Nanobody variants against a bacterial DUF3459 domain

A tyrosine stood on a strand of the target, a bacterial DUF3459 domain-containing protein, offering a ring to pack against and a hydroxyl for hydrogen bonding. Around it lay a largely hydrophobic sheet edged by loops. The binder was a nanobody (VHH). All structures and outcomes here came from computation, and no affinity was measured.

Target sequence: MYRLHQELIGLRRRHRWLHRARTEAVHVANEQLVYRSAGDGGRLLVALNLADAPARVPAPGAGELLAGAATVGGGSAQLPPHGWAVLAG

Starting nanobody: QVQLQESGGGSVQAGGSLRLSCVASGSTSNILETDWYRQAPGKQRELVAGIILGVYAYYGDFVKGRFTISRDNAKNTVYLQMDSLKPEDTAVYYCAALTLERGRRLPTYWGHGTQVTVSS

Backbone model:
Amino acid sequence: MYRLHQELIGLRRRHRWLHRARTEAVHVANEQLVYRSAGDGGRLLVALNLADAPARVPAPGAGELLAGAATVGGGSAQLPPHGWAVLAG
Amino acid sequence: QVQLQESGGGSVQAGGSLRLSCVASGSTSNILETDWYRQAPGKQRELVAGIILGVYAYYGDFVKGRFTISRDNAKNTVYLQMDSLKPEDTAVYYCAALTLERGRRLPTYWGHGTQVTVSS
């Protein structure tokens, strides 16, 4: 009982200050993920396609391809099979 | 779930260097991004550096050029090399891992922190 109580107190303190304001999910679907990274005030988009086929995913405000592979346009990104990209946003 | 352990903190004179390590264990294949944050007494926590998918590094504006984040591809370890340290860098440094988990969740796991103290 005492040891469990001490572990719960530690978890509560970590949880309080671990609140993240900068990382946000943009798109979560089957085999697809787009999120804004915490970097540089949330101005990076990270896009992943886990499927065996190409996919088009939402990428609002995305600009320059910084790493990986994507064709960006019209608020979306085209990703190859198993592809990923880091985009300026 | 992922557990993180920081190490490499300590005391150093201004102008010196330290290398911090963040070792991940558990479901480490689900890690999307590993970051370093710091918090000085009386200040809000701030981003120091991050590495996305083990390949793309980025830095907070105040640390560009002095710190380098990297990942050992053979290990579940992310490093923060800190050079040209200033007293203003004194803080507790935390590593954090953003993960992808079932149920479309993106939880962040945090280490317990390591103290860095830079004397003038």

Numbering runs sequentially along each chain, without an antibody scheme, and all swaps were in the binder. At the start, the binder's CDR1 met target Y35 through L32 and E33, CDR2 covered target L44, V46, W84 and V86, and CDR3 lay over target T23, A25, V28 and L33. Each variant was compared with the baseline, the best design up to that point.

E33L/T108Y was predicted to bind far worse, and could not be placed reliably on the target. Binder E33 had hydrogen-bonded to target Y35 and S37, which leucine cannot do, while T108 in CDR3 had made no lasting contact. Losing those bonds was the likelier cause, though the swaps were not tested apart.

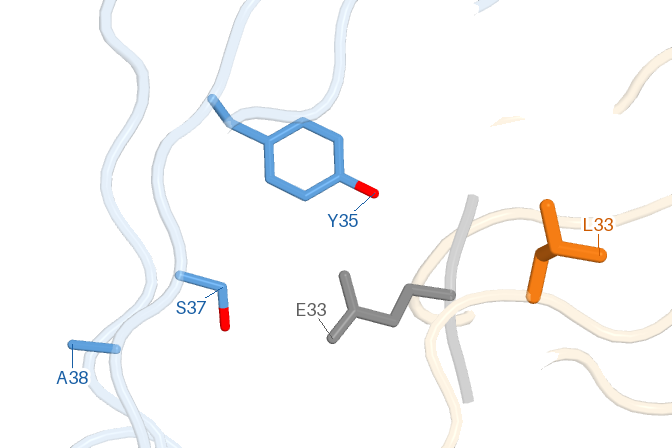
E33L with target Y35, S37 and A38, showing the old side chain in gray, the new in orange and target residues in blue. Each close-up shows one of several predicted models, with close polar atoms joined by dashes; the text follows the consensus of the predictions, so the two can differ.

With I52L/L98F, computed binding went down sharply and no dependable pose emerged. Binder I52 in CDR2 had rested on target V46 and V86, and L98 in CDR3 on target T23 and Y35. Both replacements were hydrophobic, suggesting that shape mattered at one position or both.

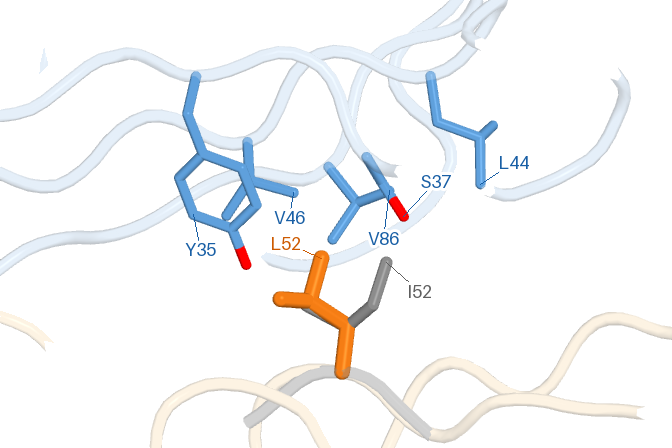
I52L laid onto the baseline pose, with target L44, V46 and V86.

Y58D/L98F was predicted to be strongly deleterious, again without a settled pose. Binder Y58 in CDR2 had hydrogen-bonded to target S37 and lain against G39 and L44. Aspartate may have been too short, or repelled by target D40, but L98F could also have been responsible.

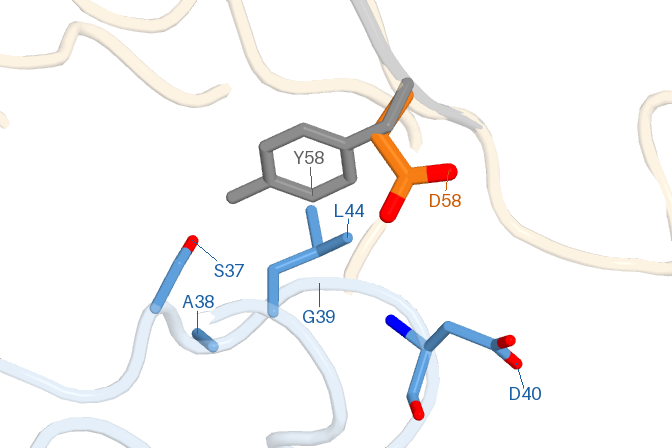
Y58D laid onto the baseline pose, with target S37, G39, D40 and L44.

L32F/L100H was predicted to bind much worse. Binder F32 kept leucine's partners, target L33 and Y35, and H100 in CDR3 still touched target L33. The pose moved, however, pulling binder I52 off target V86 and bringing binder D35 and Y37 to target R22. The rings may have fitted poorly, and even a new salt bridge from D35 did not compensate.

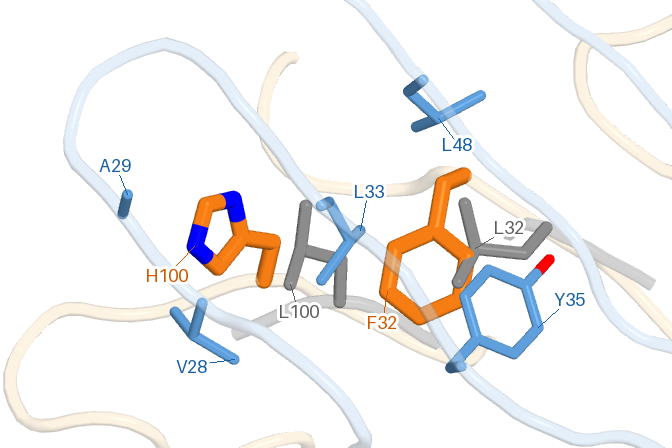
L32F/L100H with target V28, L33, Y35 and L48.

For Y58K/R104G, computed binding went up, and the variant became the baseline. Binder K58 kept the hydrogen bond to target S37 and the contact with L44, and added a bond to the backbone of target A38, plausibly helped by lysine's long, flexible reach. G104 in CDR3 only grazed target V28, where arginine had packed. As the pose adjusted, binder L53 gained target V46, while binder I52 left target V86 and binder L100 left target L33. Either swap could have supplied the gain.

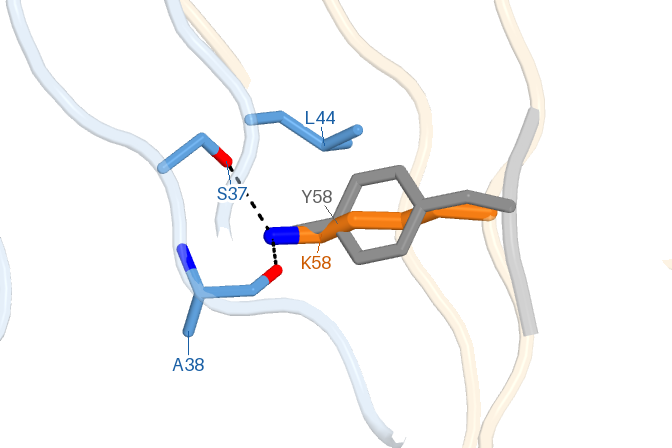
Y58K with target S37, A38 and L44, the old binder laid onto the new pose.

N30D/Y56M/L98I was predicted to bind worse. Binder M56 in CDR2 preserved tyrosine's contacts with target L66, A67 and V86, and position 30 in CDR1 lost only a faint touch on target R3 and L4. Binder I98 held target T23 but lost Y35, perhaps because isoleucine branches closer to the backbone. A shift returned binder I52 to target V86 without making up the difference.

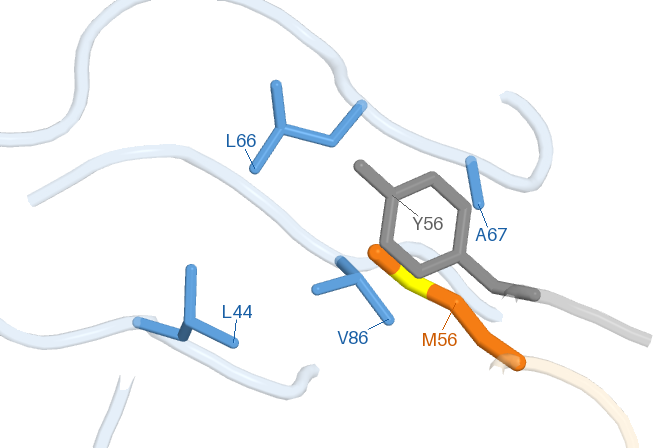
Y56M with target L44, L66, A67 and V86.

N30G/I52N was predicted to be severely damaging, leaving the binder's position uncertain. Binder N30 had been peripheral, whereas I52 had sat on target V46. A short polar amide on that hydrophobic patch was the more plausible problem.

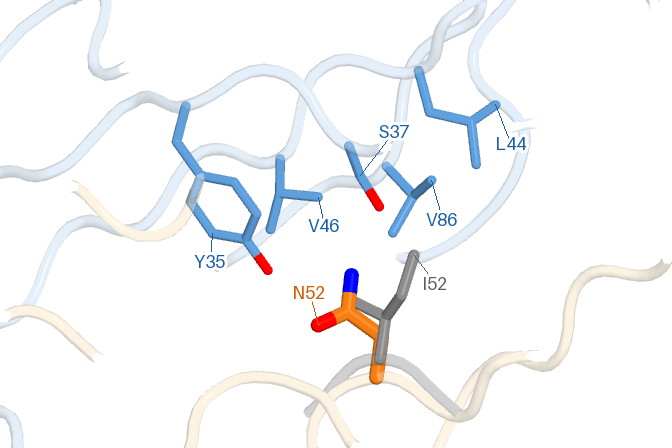
I52N laid onto the baseline pose, with target L44, V46 and V86.

Computed binding went down with L53V/G104F. In CDR2, binder L53 had spanned target V46, L48 and W84, but the shorter valine reached only W84. Binder F104 packed against target V28, which apparently did not repay that loss.

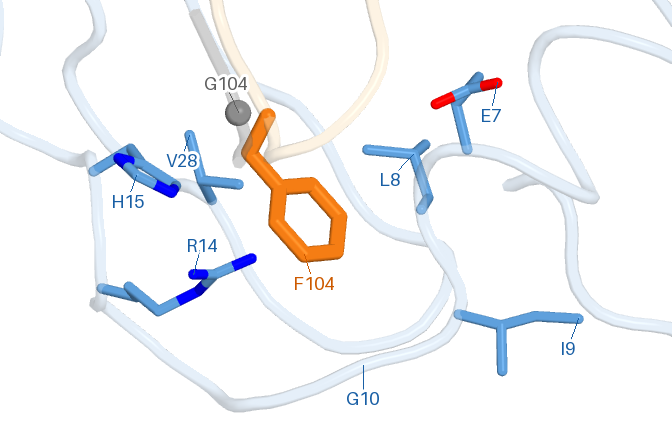
G104F with target V28 and nearby E7, L8 and R14.

I52L/L53S was predicted to bind far worse and gave no trustworthy pose. Serine removed most of the hydrophobic side chain that had covered target V46, L48 and W84, while leucine reshaped the neighboring contact with target V46. Disturbing both probably undermined the grip of CDR2.

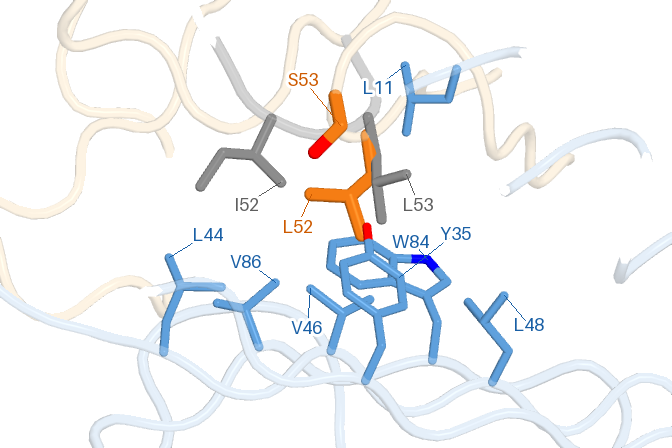
I52L/L53S with target V46, L48, W84 and V86.

S29A/L106N was predicted to be highly deleterious, with no clear placement on the target. Binder S29 in CDR1 had contacted target R3, and L106 in CDR3 had lain on target A25 and L33. Those nonpolar side chains offer asparagine no hydrogen bonds, which may explain the drop.

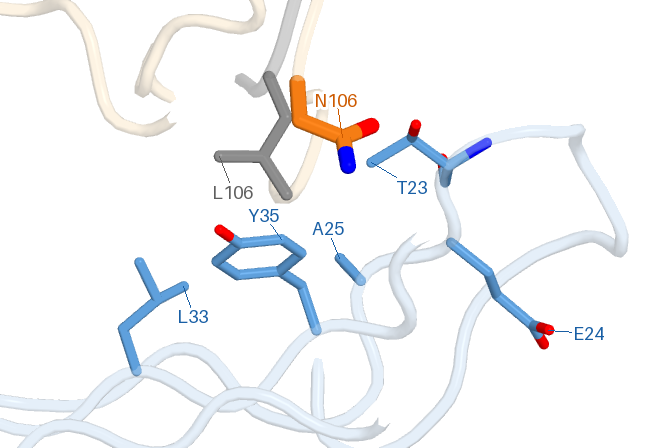
L106N laid onto the baseline pose, with target T23, A25 and L33.

I52Y/L100Y was predicted to be beneficial and was carried forward. Binder Y52 gave up target V46, packed on target S37 and L44, and hydrogen-bonded to target R22 and S37. Binder Y100 lay on target L33, whereas leucine had been against target L4, E7 and L8. In the shifted pose, binder E33 and D35 formed salt bridges with target R22, and framework L47 packed against it. Binder K58 lost its bonds to target S37 and A38. The polar network around the arginine seemed to outweigh that loss, though neither tyrosine was tested alone.

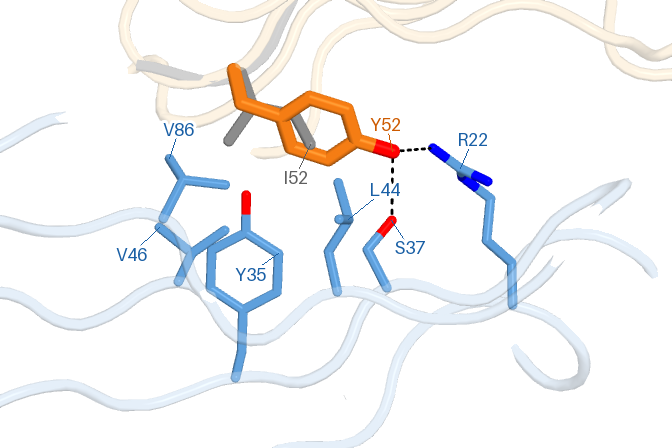
I52Y with target R22, Y35, S37 and L44, the old binder laid onto the new pose.

With E33S/Y52I/P107E, computed binding went down steeply. Binder S33 only brushed target Y35, giving up glutamate's salt bridge to target R22 and its hydrogen bonds to Y35 and S37. Binder I52 returned to target V46, and position 107 in CDR3 lost a marginal contact with target H19. Binder D35 and L47 also left R22. Dismantling the network probably cost more than was recovered by binder K58 bonding to target S37 and binder L106 reaching target Y35.

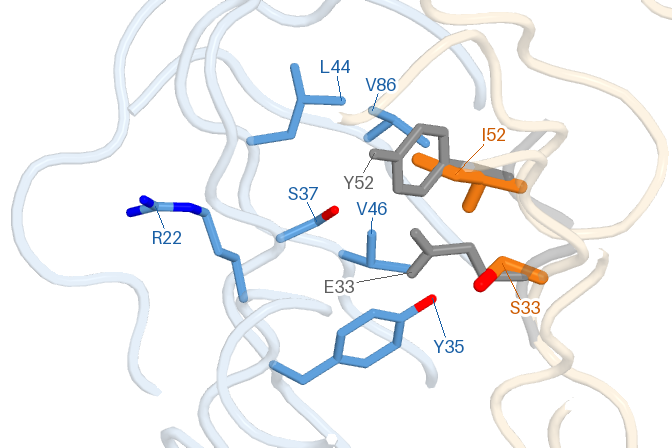
E33S/Y52I with target R22, Y35, S37 and V46.

Y56L/Y100I/G104W was predicted to bind much worse. Binder L56 kept target L66 and V86 but lost L44 and A67, and I100 scarcely reached target L33. Binder W104 spread over target V28, E31 and L50, yet the pose moved, separating binder L32 from target L33 and breaking binder E33's links to target R22 and Y35. New contact at the edge appeared to be a poor trade for the center.

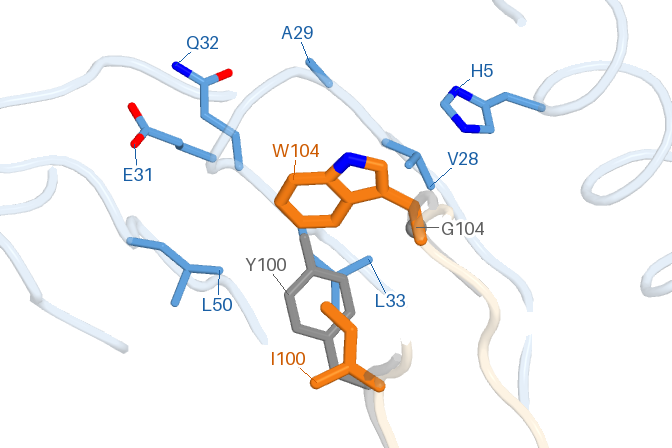
Y100I/G104W with target V28, E31, L33 and L50, the old binder laid onto the new pose.

N30G/L53M/R102P was predicted to be advantageous and became the baseline. Binder M53 covered the same target residues as leucine, V46, L48 and W84, and positions 30 and 102 made no consistent contact before or after. The contacts did not explain the gain. Flexible methionine may have fitted more closely, or glycine and proline may have favored useful shapes of CDR1 and CDR3.

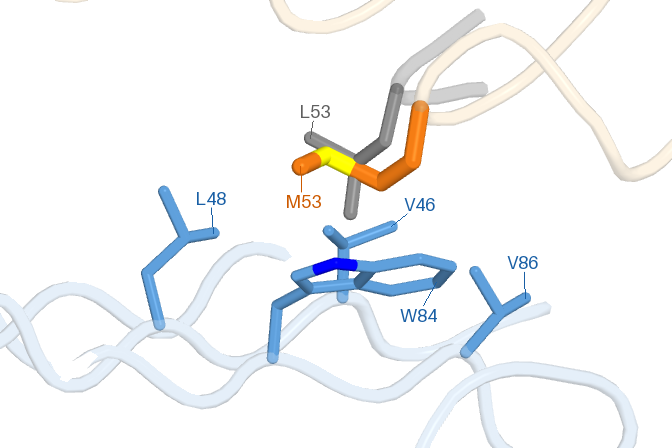
L53M with target V46, L48, W84 and V86.

L32T/G104I was predicted to be very damaging, and no reliable pose was found. Binder L32 had covered target L33, Y35 and L48, a patch poorly suited to the smaller, more polar threonine. Isoleucine at 104, near target V28, may also have restricted a backbone that glycine left free.

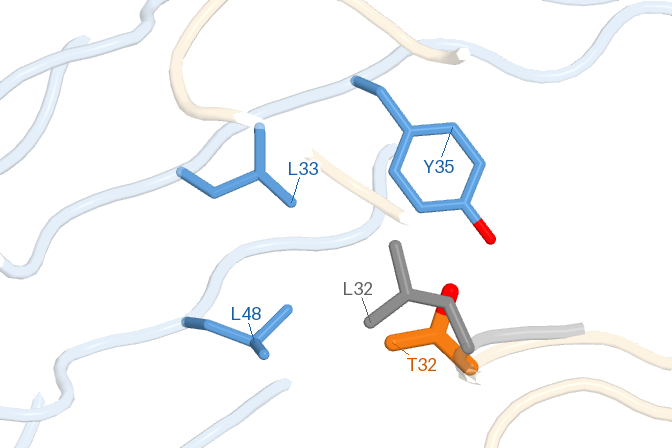
L32T laid onto the baseline pose, with target L33, Y35 and L48.

Computed binding went far down for V55D/L98F/Y100W, and the binder adopted a different pose. Binder D55 in CDR2 lost valine's contact with target W84. Binder F98 moved from target T23 and Y35 to R56, and W100 from target L33 and L50 to A53 and P54. A charge beside the tryptophan, or extra bulk in CDR3, may have disfavored the original site.

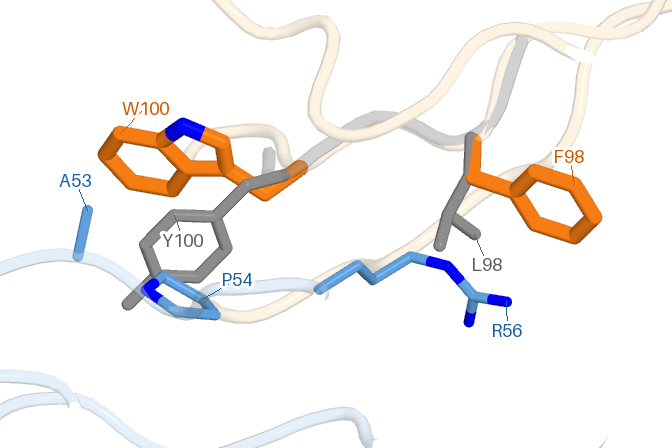
L98F/Y100W with target A53, P54 and R56, the old binder laid onto the new pose.

L32F/Y59M/L98V was predicted to bind far worse. Binder F32 retained target L33, Y35 and L48, but V98 only skimmed target T23 and Y35, and M59 in CDR2 lost a slight contact with target D40. The pose shifted so that binder L106 reached T23 and Y35 and binder E33 bonded to target S37, while binder K58 left target G42 and binder Y100 left target L50. As with the earlier L32F variant, keeping the same partners evidently did not ensure a good fit.

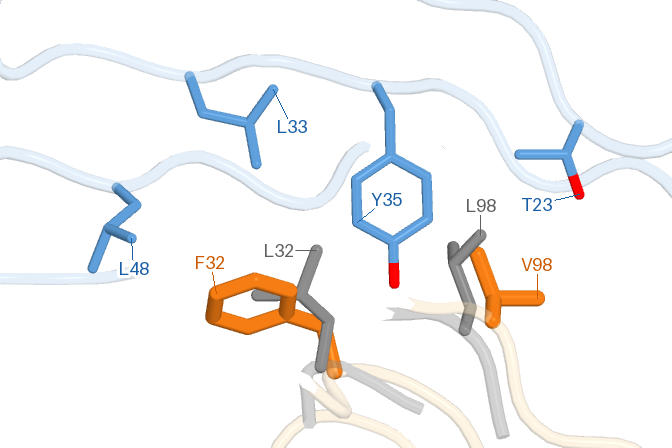
L32F/L98V with target T23, L33, Y35 and L48.

E33D/Y56G was predicted to be strongly deleterious, with the pose unresolved. Aspartate kept the charge but may have been too short to reach both target R22 and Y35. Glycine removed the ring that had covered target L44, L66 and V86. Either loss could have been enough.

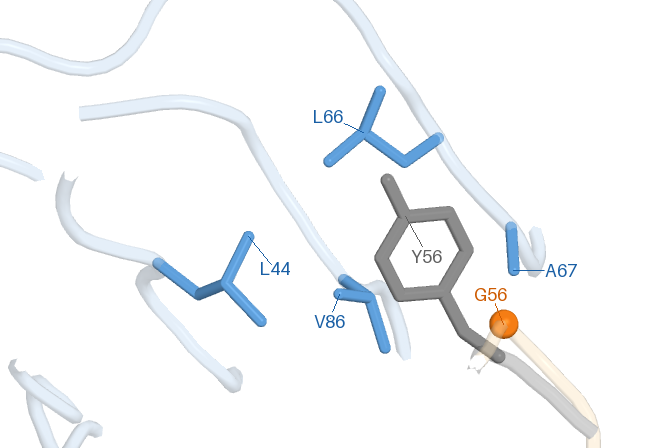
Y56G laid onto the baseline pose, with target L44, L66 and V86.

For T34E/M53L/Y100L, computed binding went down heavily and the binder found no consistent position. Binder M53 had covered target V46, L48 and W84, and Y100 target L33 and L50, but earlier baselines had carried leucine at both positions. That cast suspicion on T34E in CDR1. Threonine had made no regular target contact, so a charge there may have disturbed the nanobody itself.

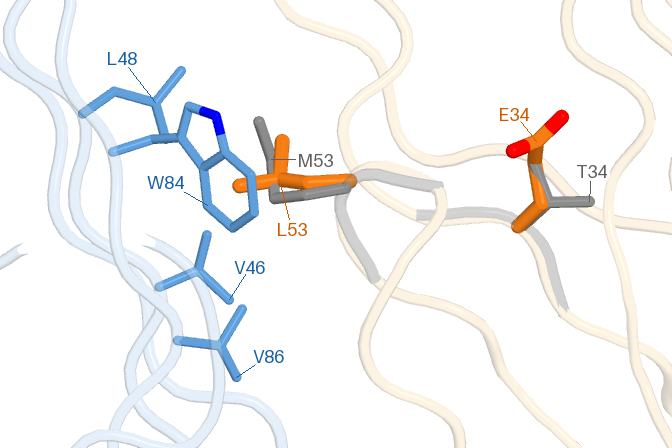
T34E/M53L laid onto the baseline pose, with target V46, L48, W84 and V86.

The best design carried N30G/I52Y/L53M/Y58K/L100Y/R102P/R104G. It was predicted to bind far better than the start, with a confidently modelled interface.

Final nanobody: QVQLQESGGGSVQAGGSLRLSCVASGSTSGILETDWYRQAPGKQRELVAGIYMGVYAKYGDFVKGRFTISRDNAKNTVYLQMDSLKPEDTAVYYCAALTYEPGGRLPTYWGHGTQVTVSS

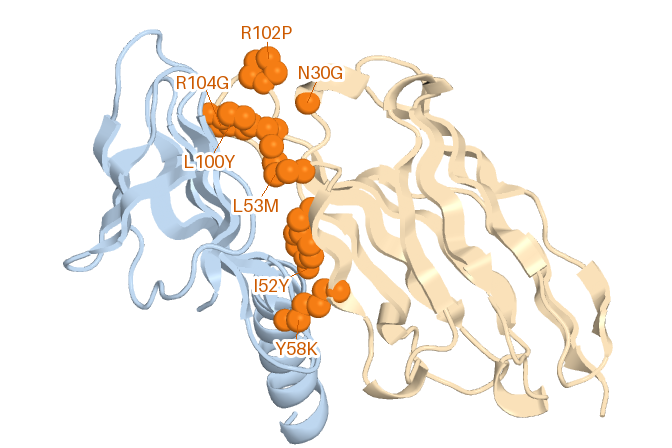
The final complex, with the target pale blue, the binder pale orange and side chains that differ from the start as orange spheres.

The predictions favored a polar network set beside close hydrophobic packing, although swaps always came in groups and single-position preferences remained inferences. The network used acidic binder E33 and D35 against target R22, with E33 also bonding to target Y35 and binder Y52 bonding to target R22 and S37. Binder K58 reached the backbone of target G42.

For packing, the predictions favored leucine at binder 32, 98 and 106, over target T23, A25, L33, Y35 and L48, and tyrosine at binder 100, over target L33 and L50. In CDR2 they favored methionine or leucine at 53 and valine at 55 around target W84, and tyrosine at 56 over target L44, L66 and V86. They argued against shortening E33, putting small or polar side chains on the hydrophobic patches, replacing the leucines at 32 or 98 with phenylalanine, and adding bulk at 104.